# Designing a minibinder for a DUF2218 protein

The target is a DUF2218 domain-containing protein from Pseudomonadales.

Target sequence: MLKAIANVETASPSINMKKLLRHFSHKIEVQFDDHIGSASFPFGDAYLEAGESVLAIHVKADDEESMTRLQAVIADHLVRFASKETLTIQWESVTP

Starting binder: SPAILAIELRADRILEERSFRGVEMLYRFARRVYRRVRREGRGERGEKELELLREILRKLREILRARDYRVMDRALSEVPDRAFDFLYQ

Every structure here is computed, and every binding outcome is inferred from those models rather than measured.

## Helix 1 near target His23, and outlying positions

Mutant 1 has isoleucine in place of Leu9, methionine in place of Lys59 and arginine in place of Leu87. In binder helix 1, Leu9 rests against target His23, Arg80 and Phe81, while Lys59 (helix 3) and Leu87 (helix 4) make no lasting contact. Do these mutations reduce affinity relative to the starting design?

Prediction: Yes, computed affinity drops sharply. No reliable complex emerges, and the loss cannot be assigned to any one mutation. The starting sequence remains the working design.

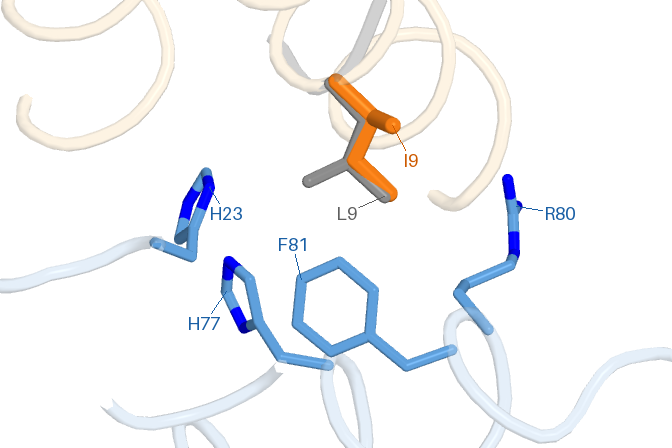
Isoleucine (orange) in place of Leu9 (gray), overlaid on the earlier pose, with target His23, His77, Arg80 and Phe81 (blue). In every panel, a dashed line is a polar contact in that particular model; a bond that most other predictions lack is treated as absent in the text.

Mutant 2 has serine in place of Asp12, a helix 1 residue that lies against target His23 and hydrogen-bonds to it. What happens to binding?

Prediction: It likely goes up, and this becomes the working design. Ser12 only grazes the histidine, while binder Tyr88 gains packing against target Asp76. The aspartate's hydrogen bond appears dispensable, and a smaller, uncharged side chain may let the binder settle more comfortably.

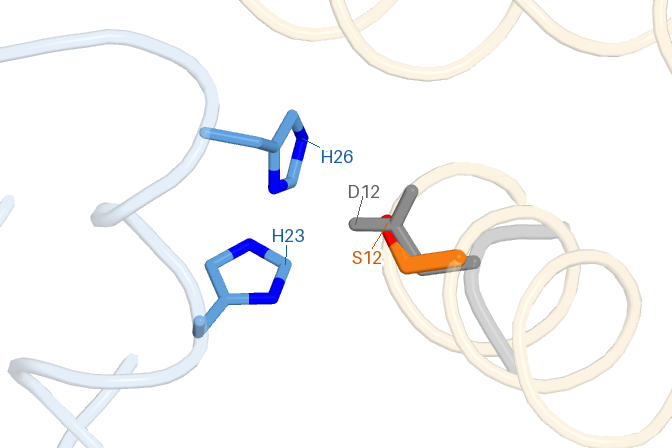
Serine in place of Asp12, with target His23 and His26.

Mutant 3 has methionine in place of Arg10 (helix 1) and tryptophan in place of Phe20 (helix 2). Neither original residue consistently touches the target. Compared with the working design, has binding improved?

Prediction: Yes, modelled binding improves, and both mutations are carried forward with Ser12. Neither new residue engages the target steadily, so the contacts do not explain the gain, and the credit cannot be divided.

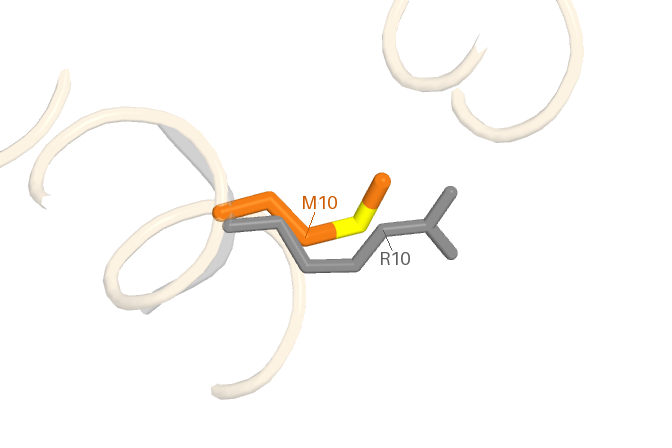
Methionine in place of Arg10, with no target residue near enough to draw.

## Helix 4 against the target

Mutant 4 has asparagine in place of Leu9 and methionine in place of Tyr88. Leu9 touches target His23, Arg80 and Phe81. Tyr88, in binder helix 4, nestles among target Arg69, Ala72, Val73, Asp76 and His77, with a hydrogen bond to Asp76 and a backbone hydrogen bond to Arg69. Would you call the result a stronger or weaker binder?

Prediction: Much weaker, with no dependable bound arrangement. Asparagine makes a hydrophobic contact polar, and methionine lacks tyrosine's ring and hydroxyl. Either change could be responsible.

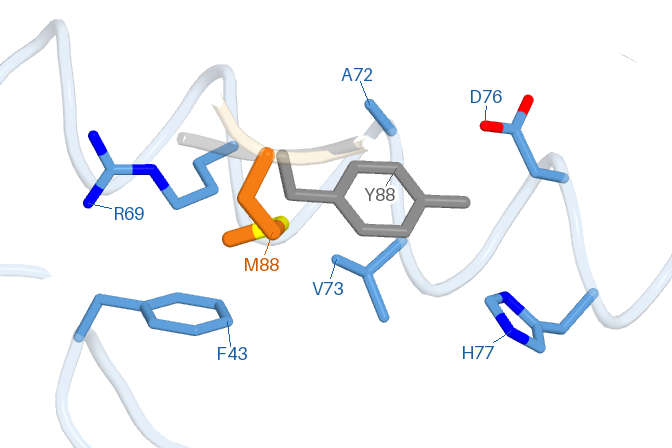
Methionine in place of Tyr88, overlaid on the earlier pose, with target Arg69, Val73, Asp76 and His77.

Mutant 5 has serine in place of Asp81, which forms a salt bridge from helix 4 to target Lys27. True or false: this mutant no longer binds as well as the working design.

Prediction: True, it is expected to bind far less well, and its position on the target becomes uncertain. Serine is short and neutral, so this lone mutation suggests that the charge pair helps anchor the helix.

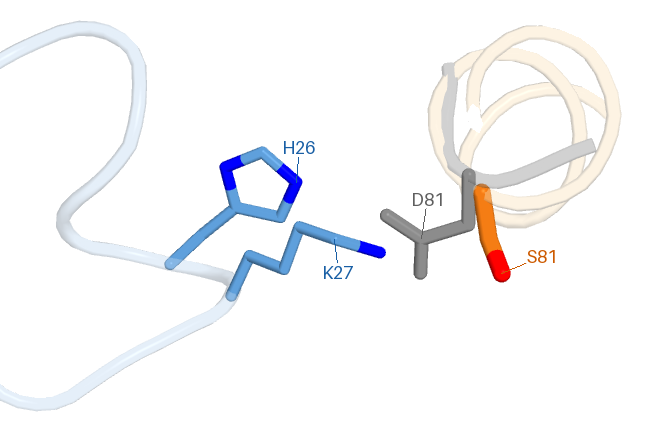
Serine in place of Asp81, overlaid on the earlier pose, with target His26 and Lys27.

Mutant 6 has methionine in place of Phe84, whose ring extends from helix 4 to target Phe24, Lys27, Phe43 and Val73. Does this give the target a stronger partner than the working design?

Prediction: No, a far weaker one, lacking a convincing modelled complex. Hydrophobicity alone seems insufficient: flexible methionine probably cannot reproduce the fit of a flat ring against the target's phenylalanines.

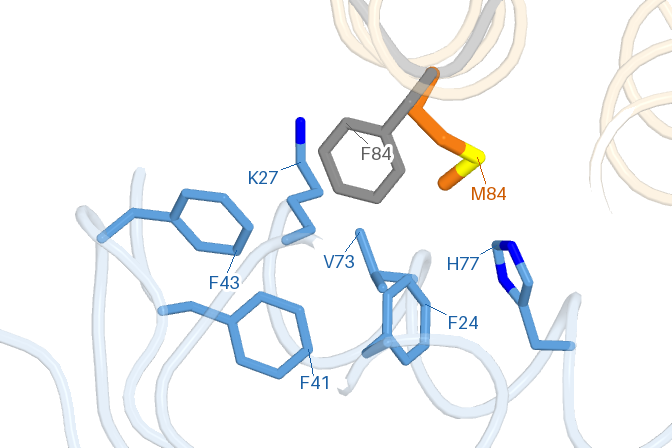
Methionine in place of Phe84, overlaid on the earlier pose, with target Phe24, Lys27, Phe43 and Val73.

## The surface around target His77

Mutant 7 changes helix 1, with tyrosine in place of Leu5, leucine in place of Ala6 and asparagine in place of Glu8. Leu5 leans on target Asp76, His77 and Arg80, and Ala6 brushes that arginine. Glu8 both packs against and hydrogen-bonds to target His23 and His77. Do these mutations reduce affinity?

Prediction: Yes, computed affinity falls steeply, and no clear binding mode remains. Added bulk may crowd the target, or asparagine may be too short to span the histidines; this mutant cannot separate the possibilities.

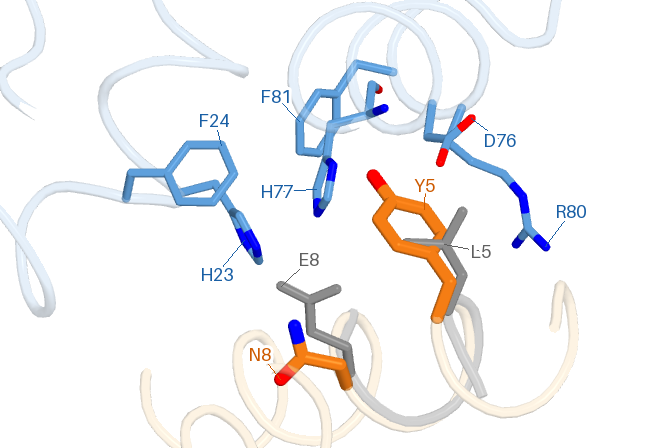
Tyrosine in place of Leu5 and asparagine in place of Glu8, overlaid on the earlier pose, with target His23, Asp76, His77 and Arg80.

Mutant 8 has tryptophan in place of Tyr88, which lies along the target helix from Arg69 to His77 and hydrogen-bonds to target Arg69 and Asp76. What happens to binding?

Prediction: It likely goes down a great deal, and the binder cannot be placed reliably. Tryptophan is aromatic too, but broader and without a hydroxyl, so the site may depend on tyrosine's shape, its bond to target Asp76, or both.

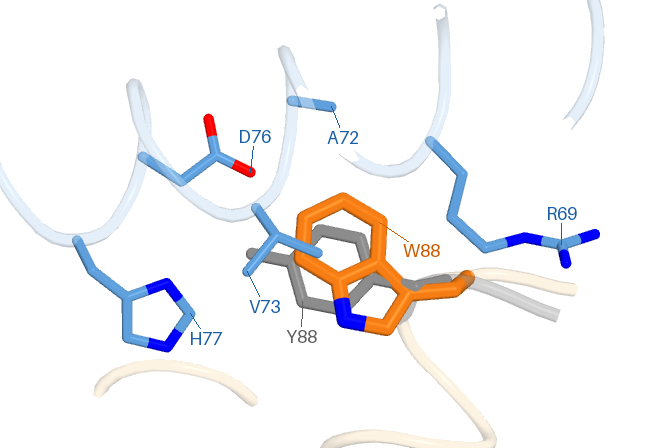
Tryptophan in place of Tyr88, overlaid on the earlier pose, with target Arg69, Ala72, Val73, Asp76 and His77.

Mutant 9 has glycine in place of Leu5 and arginine in place of Leu9. Together these leucines cover target His23, Asp76, His77, Arg80 and Phe81. Compared with the working design, has binding improved?

Prediction: No, modelled binding declines severely, leaving no trustworthy complex. Glycine removes a packing side chain and tends to loosen helices, while arginine brings positive charge near target Arg80. Both may contribute.

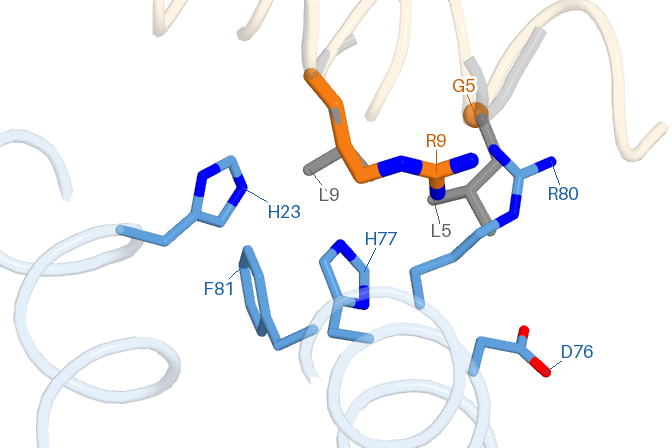
Glycine in place of Leu5 and arginine in place of Leu9, overlaid on the earlier pose, with target His23, His77, Arg80 and Phe81.

## Target Lys27 and its aromatic neighbors

Mutant 10 has glutamine in place of each of Glu16, Asp81 and Asp85. Glu16 (helix 1) lightly touches target Arg22. In helix 4, Asp81 pairs with target Lys27, which binder Asp85 only skims. Is the result a stronger or weaker binder?

Prediction: Far weaker, with its placement in doubt. Glutamine can hydrogen-bond but cannot form a salt bridge. Losing Asp81 could be enough, as mutant 5 suggests, though the other lost charges may also matter.

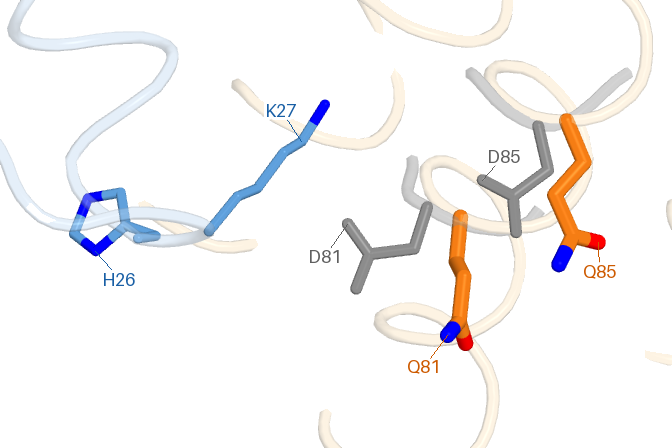
Glutamine in place of Asp81 and Asp85, with target His26 and Lys27.

Mutant 11 has valine in place of Ala6, arginine in place of Glu16 and tyrosine in place of Phe84. Ala6 and Glu16 graze target Arg80 and Arg22 respectively, while Phe84 sits among target Phe24, Lys27, Phe43 and Val73. True or false: this mutant binds less well than the working design.

Prediction: True, by a wide margin, and no credible bound structure appears. Arginine may repel target Arg22, and tyrosine may push a hydroxyl into a largely nonpolar site, but none of the mutations is isolated.

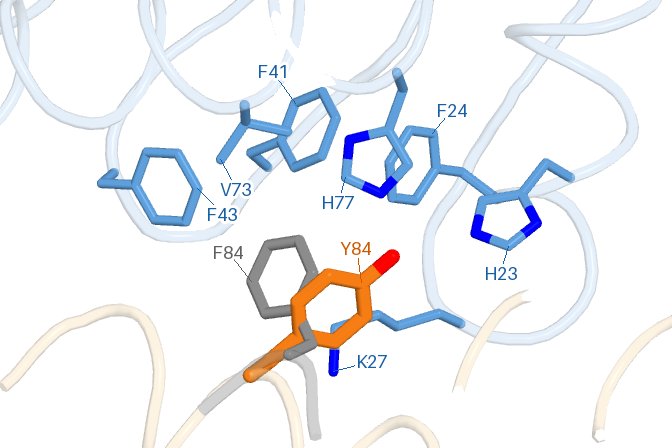
Tyrosine in place of Phe84, overlaid on the earlier pose, with target Phe24, Lys27, Phe43 and Val73.

Mutant 12 has only tryptophan in place of Phe84, the ring that meets target Phe24, Lys27, Phe43 and Val73. Does the target gain a stronger partner?

Prediction: No, a much weaker one, without a well-defined binding mode. The double ring is probably too large. Together with the methionine result, this suggests a site sensitive to shape.

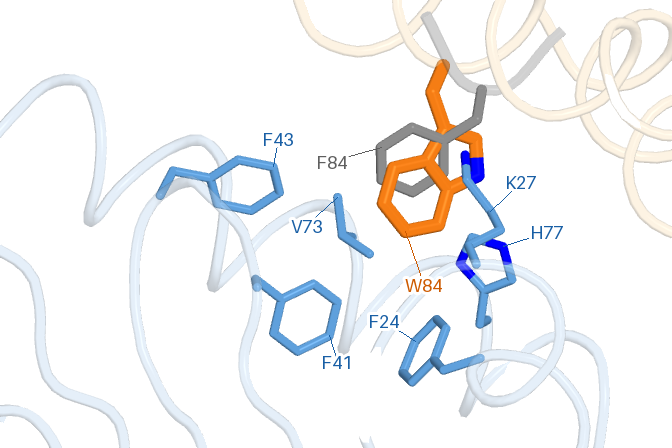
Tryptophan in place of Phe84, with target Phe24, Lys27, Phe41, Phe43 and Val73.

## Helix 1 and the binder's periphery

Mutant 13 has histidine in place of Glu8, which hydrogen-bonds to target His23 and His77. Does this reduce affinity?

Prediction: Yes, computed affinity decreases greatly, and the complex becomes uncertain. A carboxylate can accept hydrogen bonds through both oxygens, and a mostly neutral imidazole ring probably cannot link the target's histidines in the same way.

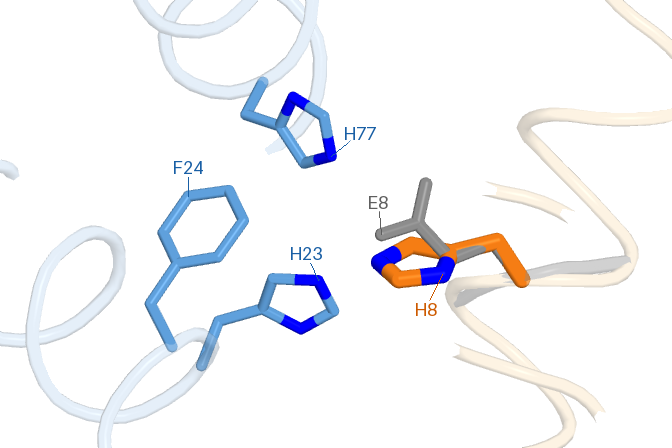
Histidine in place of Glu8, overlaid on the earlier pose, with target His23, Phe24 and His77.

Mutant 14 has phenylalanine in place of Leu5, glutamate in place of Gly41 and alanine in place of Glu49. Leu5 meets target Asp76, His77 and Arg80, whereas binder Gly41 (a loop) and Glu49 (helix 3) have no regular target contact. Would you expect a stronger or weaker binder?

Prediction: Much weaker, with no secure placement on the target. Phenylalanine may be too bulky here, although replacing a loop glycine could also strain the binder's fold.

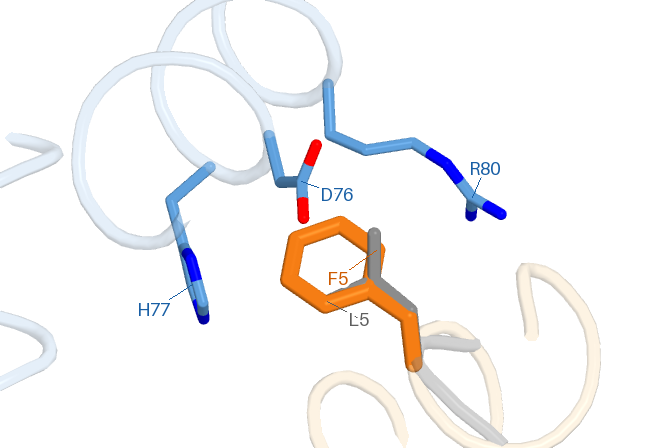
Phenylalanine in place of Leu5, overlaid on the earlier pose, with target Asp76, His77 and Arg80.

Mutant 15 has isoleucine in place of Leu9, glutamate in place of Met25 and lysine in place of Ser77. Leu9 contacts target His23, Arg80 and Phe81; binder Met25 (helix 2) and Ser77 (helix 4) make no sustained contact. Has binding improved over the working design?

Prediction: Yes, modelled binding improves, and all three mutations join the working design. Ile9 trades target His23 for His77 while keeping Arg80 and Phe81. Target Arg80 loses its backbone hydrogen bond with binder Pro2 and its packing with binder Leu5. The binder's Glu25 and Lys77 form no lasting target contacts.

These contacts do not reveal which mutation helps. Because mutant 1 also carries Ile9, the accompanying mutations presumably account for the opposite outcomes.

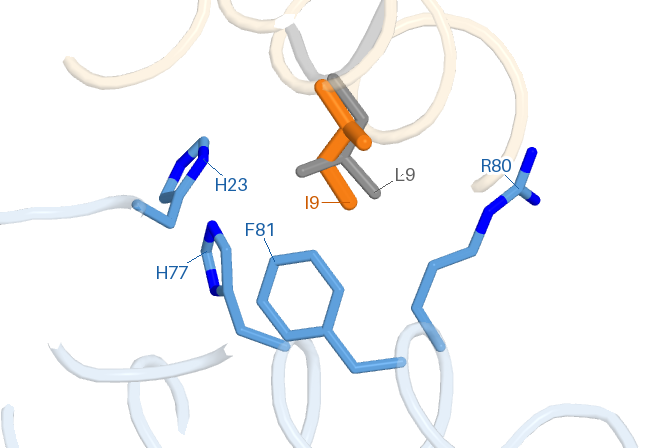
Isoleucine in place of Leu9, with target His23, His77, Arg80 and Phe81.

Mutant 16 has serine in place of Glu17 (helix 1) and arginine in place of Lys48 (helix 3). Neither original residue stays in touch with the target. Is this a stronger or weaker binder?

Prediction: Weaker, so the working design stands. The new residues also lack steady target contacts, leaving the decline unexplained. Serine's lower preference for helices is one possible cause.

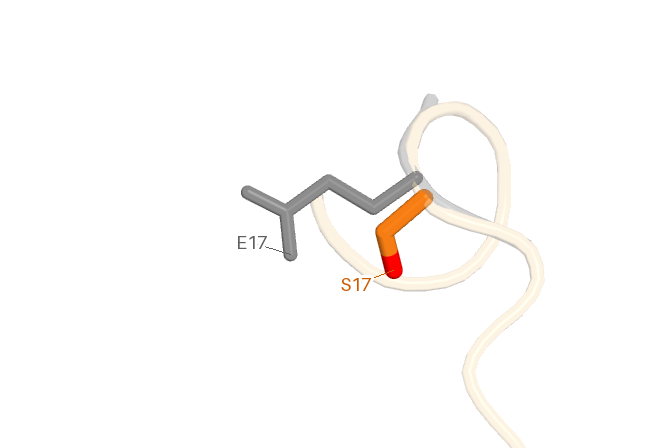
Serine in place of Glu17, with no target residue near enough to draw.

## What the target wants across the interface

The best design is mutant 15: SPAILAIEIMASRILEERSWRGVEELYRFARRVYRRVRREGRGERGEKELELLREILRKLREILRARDYRVMDRALKEVPDRAFDFLYQ

It carries Ile9, Met10, Ser12, Trp20, Glu25 and Lys77. It is predicted to bind far better than the starting design, with a confidently modelled interface.

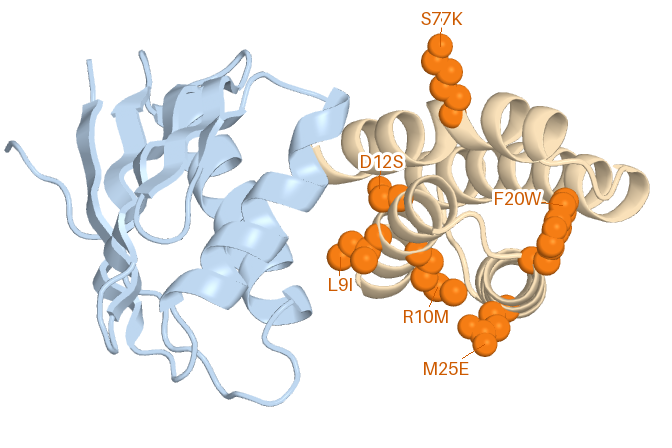
The final complex, with the target pale blue, the binder pale orange and side chains that differ from the start as orange spheres.

On binder helix 4, the predictions favor aspartate at 81 to pair with target Lys27, phenylalanine at 84 against target Phe24, Phe43 and Val73, and tyrosine at 88 to pack along the target helix and bond to its Asp76. On helix 1, they favor glutamate at 8, bridging target His23 and His77. Single mutations support each of these choices.

Less directly, they favor medium-sized aliphatic side chains: leucine at binder position 5 and isoleucine or leucine at 9. Binder Glu16 forms a salt bridge with target Arg22 in the final model, though it is never tested alone. At binder position 12, small, neutral serine is preferred to aspartate.

The predictions argue against neutralizing binder Asp81, putting histidine in place of Glu8, removing the ring at 84, or enlarging the rings at 84 and 88. Positions without target contacts also deserve care, since changing them can move predicted binding either way.